# Fitting a nanobody to a helical site on a BetI-type repressor

A protein surface that mixes aromatic, aliphatic and charged side chains poses a chemical problem: a binder must cover the oily groups without stranding the polar ones away from water. Here that surface is a largely helical site on a bacterial BetI-type transcriptional repressor C-terminal domain-containing protein, and the binder is a 126-residue nanobody. The structures and binding effects below, however plausible, are computed rather than measured.

Target sequence: MGLLLQPEIWENIRRLLQDFFDRAIIQFEQLFADIGVENPATEARILAALFDGISIHYMVDKENYPIEQIKDTLISKYSRENLLNK

Starting nanobody: QVQLVESGGGPVEAGGSLRLSCAASGRTSDIAFFAWFRQAPGKEREFLSVLFWSGGTTSIADSVKGRFTMSRDPAKITVYLQMNGLKPEDTAVYYCAATKLFLFLLVVLEEVYGDWGQGTQVTVSS

Co-folded model of the target and the binder:
Amino acid sequence: MGLLLQPEIWENIRRLLQDFFDRAIIQFEQLFADIGVENPATEARILAALFDGISIHYMVDKENYPIEQIKDTLISKYSRENLLNK
Amino acid sequence: QVQLVESGGGPVEAGGSLRLSCAASGRTSDIAFFAWFRQAPGKEREFLSVLFWSGGTTSIADSVKGRFTMSRDPAKITVYLQMNGLKPEDTAVYYCAATKLFLFLLVVLEEVYGDWGQGTQVTVSS
């Protein structure tokens, strides 16, 4: 974490992470489009933001964060049936 | 419970090539990312590459871009690190790591990875 606060190191890591993120998220976008979800690009970004936020919260407080309950809830919310009922 | 087993390390002359393998077994269905790290004597562990298991998208650290390539065999649940143009500075213990966390923005941090191999030694002679 300390290395990410150094401007030159942060810029190199940020560029690496941005490229990786942009290429990886296209997979989610294509998956949502194939299923027929409305606004696939937007939904993919929302899902990725949820995973990032959940993971950060989990890493901050692994003992008390209810990761298994959250995973179960997300699986339900993002089931094919629930995605298409919008 | 994921077991990661690295192989393919060893001595190599400068300019040579090695391919490291990391085979995963156990509860592998939840793995989101695989990564390669290395640790030279007396130094901190260095991120080298990451692979997003769903679809196989990879990224390589600038320090080894153009020389190292990460890939996978989905049927074997195995990731590889192809290392070309090896230099004495590449001498290190190389580690495979895996995480179940879908955390795209911090995958360069070793703290993200909950499963680690025992490491394989790569020694590059001049």

Numbering is sequential along each chain, with no antibody scheme. At the start, the nanobody's CDR1 and CDR2 loops gather around target F20, with CDR2 also reaching R23 and Q27. CDR3 lies across target F21, F28 and the stretch from F51 to M59. Every swap is in the nanobody, and each candidate is compared with the reference, the best design so far.

## L105W

L105W is predicted to strengthen binding. The CDR3 leucine rests against target D52, a charged partner with little to offer a hydrocarbon. Tryptophan instead lies on target L17, Q18 and F21, and nanobody V107 picks up L17 too. The broad indole ring probably covers this mostly nonpolar patch well. This candidate becomes the reference.

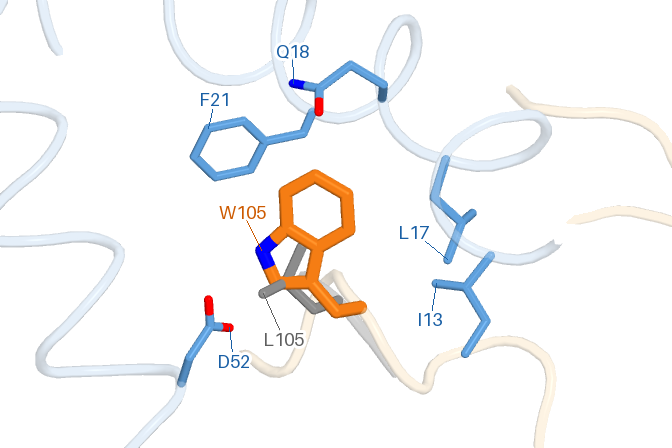
L105W with target I13, L17, Q18, F21 and D52, showing the old side chain in gray, the new one in orange and target residues in blue. In every panel, a dashed line is a polar contact in that particular model; the text follows the consensus of the predictions, so the two can differ.

## F102L

Given F102L, the candidate is expected to roughly equal the reference in binding. Leucine keeps this CDR3 position's contact with target F51, although the backbone hydrogen bond to target S55 disappears. Neither that bond nor an aromatic ring seems essential. The reference keeps F102.

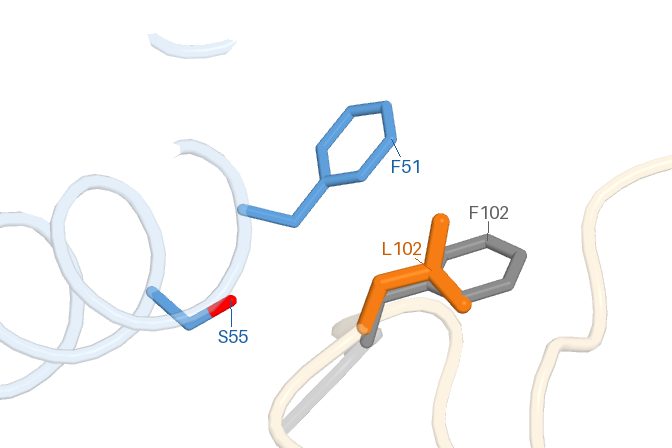
F102L with target F51 and S55.

## F33H + F52Y

Owing to F33H + F52Y, the modelled complex weakens. In CDR1, histidine only grazes target F20, which phenylalanine covered. In CDR2, tyrosine retains F20 but loses target A24 and F28, while nanobody S54 gives up its hydrogen bonding to target Q27. CDR3 gains some contacts, but both swaps add polarity to a hydrophobic cluster, and either could be responsible. Neither is kept.

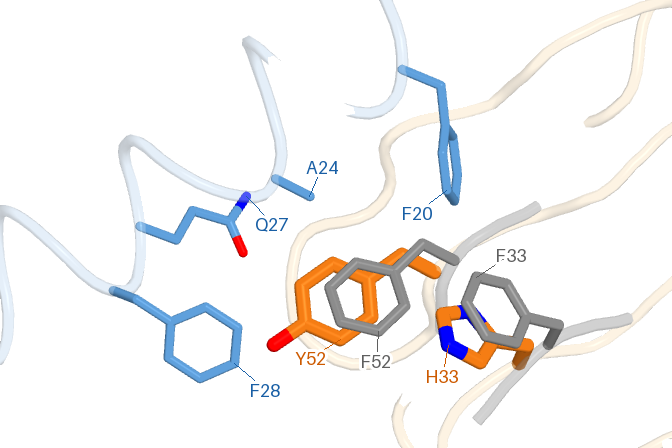
F33H + F52Y with target F20, A24, Q27 and F28.

## V50I + G55S

Introducing V50I + G55S is predicted to lower binding sharply. In the reference's CDR2, V50 sits against target F20 and G55 just brushes target Q27. The candidate has no reliable pose, so its contacts cannot explain the result. Crowding near F20 or loss of glycine's backbone freedom is possible. The pair is dropped.

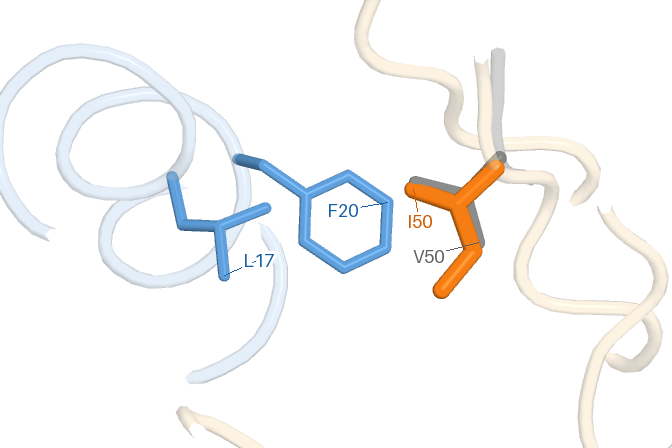
V50I with target L17 and F20.

## T58P + L106A

Carrying T58P + L106A, the binder is greatly impaired in predicted binding, and it cannot be placed with confidence. In the reference, the CDR2 backbone at T58 hydrogen-bonds to target R23, and L106 in CDR3 only skims target L17. Proline might distort that backbone, but the alanine could matter too. The reference stands.

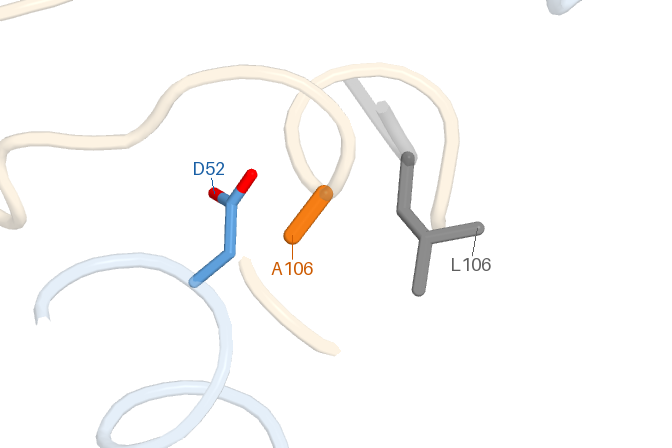
L106A with target D52.

## L101P

L101P weakens predicted binding severely. The CDR3 leucine nestles against target S55, Y58 and M59, whereas the proline candidate yields no trustworthy pose. Proline shortens the side chain's reach and restricts the backbone, so it may disturb both this contact and the loop's shape. L101 stays.

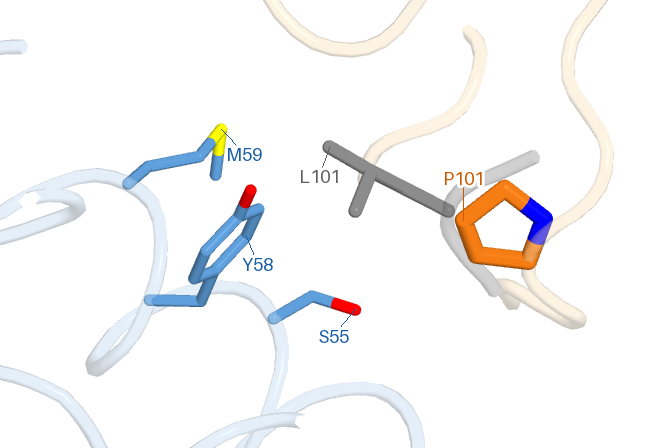
L101P with target S55, Y58 and M59.

## F52L

Given F52L, the candidate is expected to fall short of the reference. Leucine still meets target F20 and A24 but no longer reaches F28, and new CDR3 contacts with target A48 and I13 do not compensate. Hydrophobicity alone seems insufficient here, and phenylalanine's length and flat face may matter. The swap is set aside.

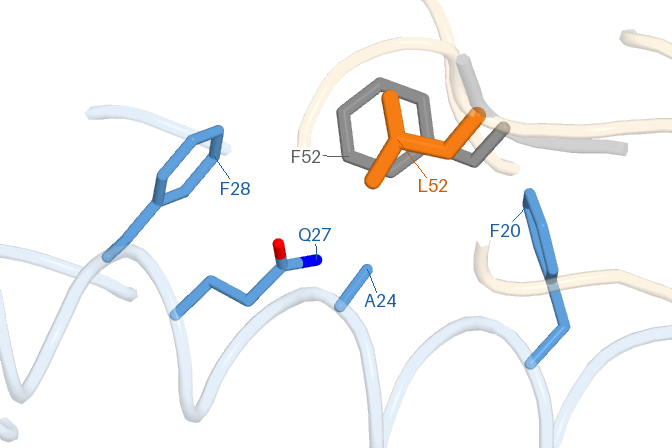
F52L with target F20, A24, Q27 and F28.

## F52E

Owing to F52E, the complex is predicted to weaken, and its geometry becomes uncertain. Glutamate replaces the ring spanning target F20, A24 and F28, none of which can neutralize a charge. Together with the leucine result, this suggests a preference for a large nonpolar ring. F52 remains.

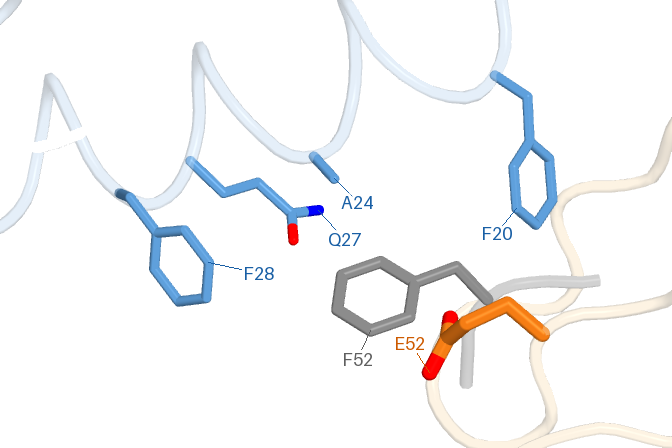
F52E with target F20, A24, Q27 and F28.

## S59A + L103S

Introducing S59A + L103S is expected to raise binding. In CDR2, alanine keeps the contact with target F20 but gives up serine's hydrogen bond to the backbone of target L16. In CDR3, L103 lay against target D52, S55 and I56. Serine instead hydrogen-bonds to D52, while nanobody L106 takes over I56.

The gain comes despite L101 leaving target M59 and F102 losing its bond to target S55. Each new residue plausibly matches its neighbor's polarity better, though their contributions cannot be separated. Both enter the reference.

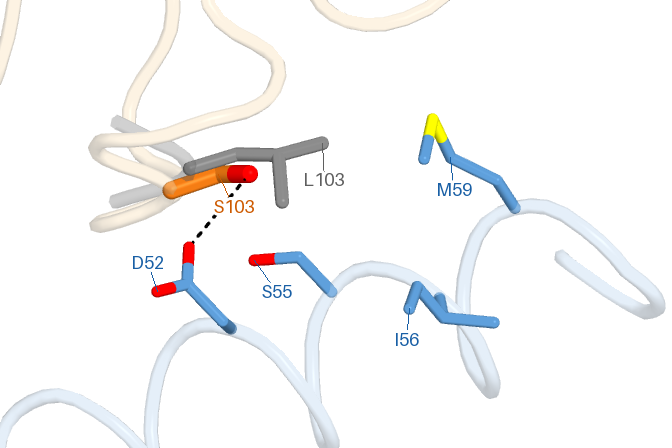
L103S with target D52, S55, I56 and M59.

## V50A + L101D

Carrying V50A + L101D, the binder is impaired in computed binding relative to the reference. Alanine scarcely reaches target F20, and aspartate trades leucine's contact with target Y58 for a salt bridge to target K71. Nanobody F52 also loses target F28, and V112 loses target M59. Charge pairing costs both partners some hydration and may not repay the lost nonpolar contact. Neither swap is kept.

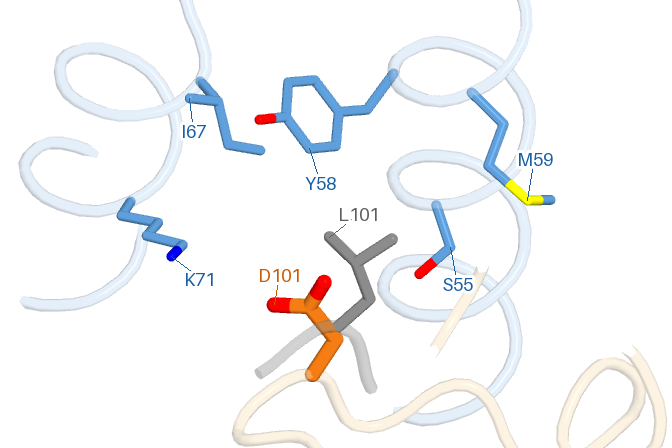
L101D with target S55, Y58, M59, I67 and K71.

## T57Q + F104W

T57Q + F104W strengthens predicted binding. In CDR2, glutamine keeps threonine's contacts with target F20 and R23 and adds A24. In CDR3, tryptophan preserves the contacts with target F21, A24 and F28 and the backbone hydrogen bond to D52, and now also presses against F20, A48 and D52.

Fuller packing probably outweighs the loss of nanobody S103's bond to target D52 and of V108's contacts with target L16 and L17. Neither swap is tested alone, so the credit belongs to the pair, which joins the reference.

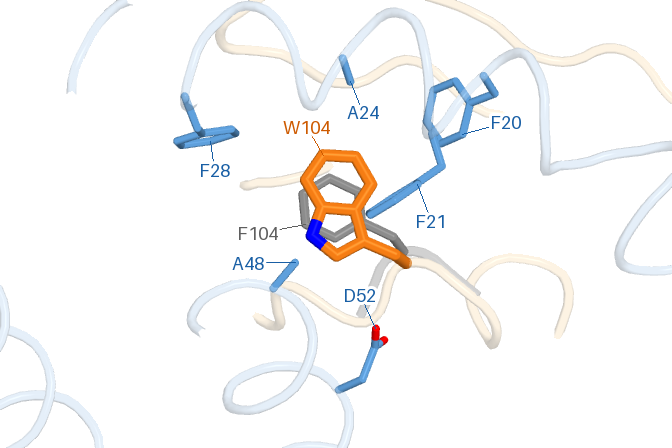
F104W with target F20, F21, A24, F28, A48 and D52.

## F33Y

Given F33Y, the candidate is expected to bind less well than the reference. The ring still meets target F20. Nanobody W104 loses its packing against target D52, while S103 and V108 recover the contacts they just lost, so the contacts offer no clear explanation. As with histidine, a polar group may be unwelcome here. F33 is retained.

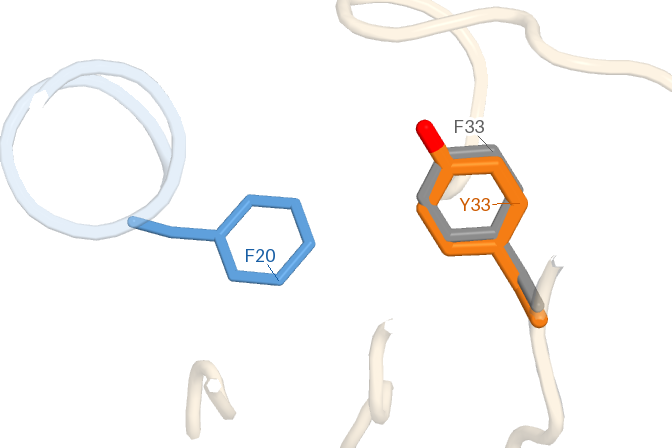
F33Y with target F20.

## G55R + L101I

Owing to G55R + L101I, the modelled complex weakens greatly. Arginine lies along target Q27 and hydrogen-bonds to it, where glycine hardly touched. Isoleucine keeps target Y58 and adds S55. Elsewhere, amid some CDR3 gains, nanobody S54 loses its bond to target Q27, F52 loses target F28, and W104 packs against target D52 no longer. The new contacts may displace better ones, though that hardly explains so large a drop. The reference stands.

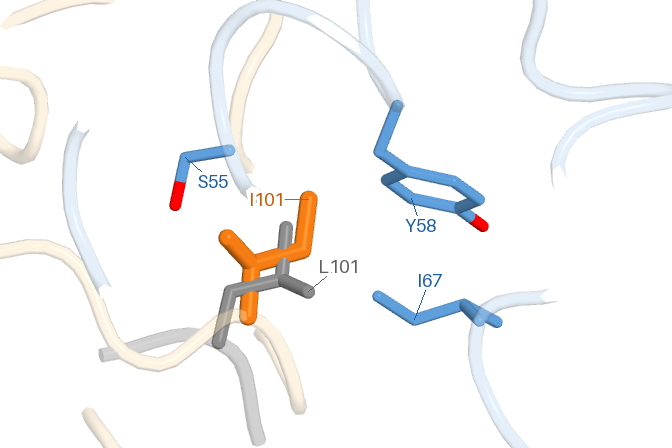
L101I with target S55, Y58 and I67.

## L101V + S103K

Introducing L101V + S103K is predicted to lower binding steeply, and no dependable pose emerges. In the reference, L101 rests on target Y58, and S103 lightly touches target D52, S55 and M59. Lysine could in principle pair with D52, but it may be too long for this space, and valine may fit Y58 poorly. Both swaps are discarded.

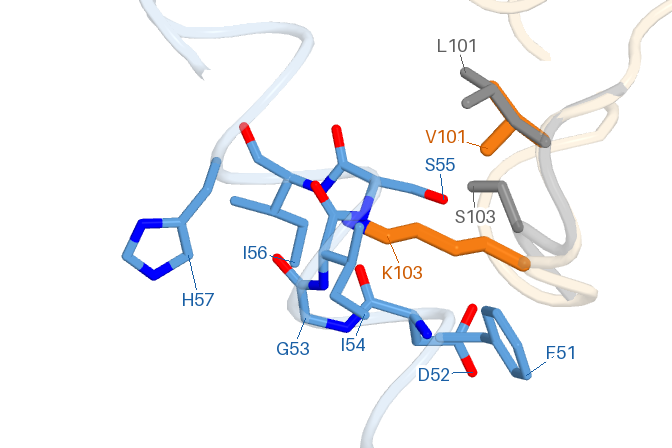
L101V + S103K laid onto the earlier design's pose, with target residues F51 through H57.

## G55A + T58F

Carrying G55A + T58F, the binder is predicted to be poorer than the reference. Alanine, like glycine, only grazes target Q27, and phenylalanine keeps the backbone hydrogen bond to target R23. Nanobody Q57 loses target A24. These small differences explain little, although a change in CDR2 shape would fit the other candidates that replace G55 or T58. Neither swap is adopted.

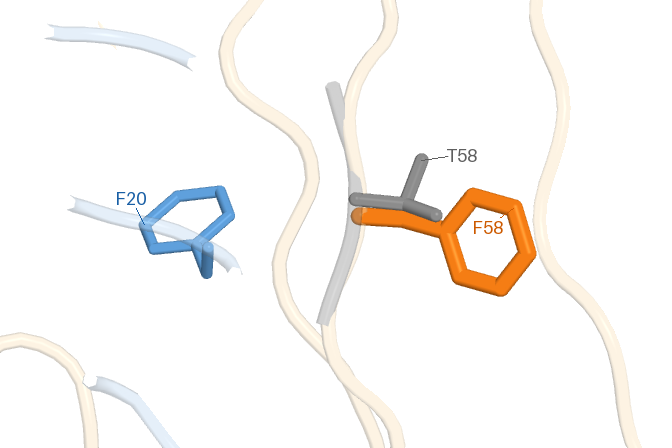
T58F with target F20.

## Q57L + S103D

Q57L + S103D weakens predicted binding. Leucine keeps target F20, R23 and A24 and adds Q27, but nanobody S54 loses its bond to Q27. Nanobody F52 and W104 also lose target A24 and A48, respectively. Aspartate, replacing the lightly engaged serine, presses against target D52 and S55, bringing negative charges together. Repulsion is a plausible cost, though leucine may share the blame. The reference is unchanged.

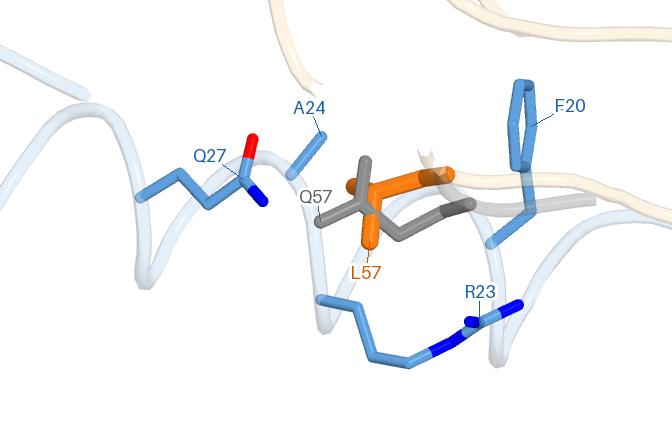
Q57L with target F20, R23, A24 and Q27.

## The resulting design

The best design carries T57Q + S59A + L103S + F104W + L105W. It is predicted to bind far better than the starting nanobody, with moderate confidence in the modelled interface.

Final nanobody: QVQLVESGGGPVEAGGSLRLSCAASGRTSDIAFFAWFRQAPGKEREFLSVLFWSGGQTAIADSVKGRFTMSRDPAKITVYLQMNGLKPEDTAVYYCAATKLFSWWLVVLEEVYGDWGQGTQVTVSS

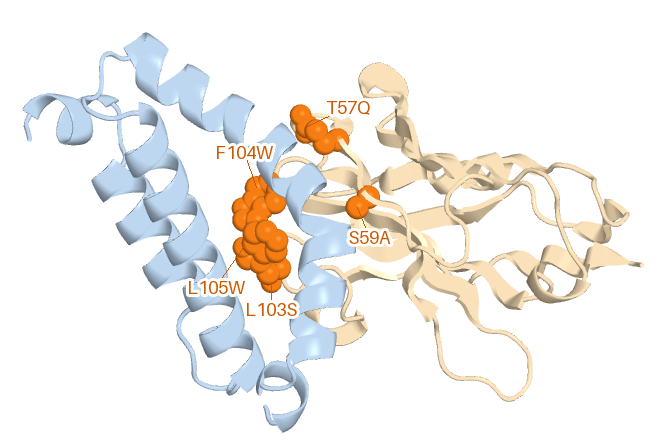
The whole final complex, with the target in pale blue, the nanobody in pale orange and side chains that differ from the start as orange spheres.

## What this target wants

The predictions favor close, mostly nonpolar coverage of target F20 and its neighbors. Nanobody F33, V50, F52, Q57, A59 and W104 surround F20, with phenylalanine preferred at 33 and 52. Tryptophan suits 105, over target L17, Q18 and F21. It also fits at 104, reaching target F28 and A48, though that evidence comes paired with Q57.

Along the helix bearing target F51 and Y58, the predictions favor leucine at nanobody position 101, phenylalanine or leucine at 102, and a small neutral residue at 103. Polar contacts complete the modelled interface: nanobody S54 bonds to target Q27, the T58 backbone to target R23, and the W104 and W105 backbones to target D52, while framework D62 pairs with target R15.

The predictions discourage polar replacements for F33 or F52 and proline at 101. More tentatively, since these swaps come in pairs, they discourage replacing V50, G55 or T58, or placing either charge at 103. A new salt bridge or hydrogen bond is no guarantee of better predicted binding when the surrounding packing suffers.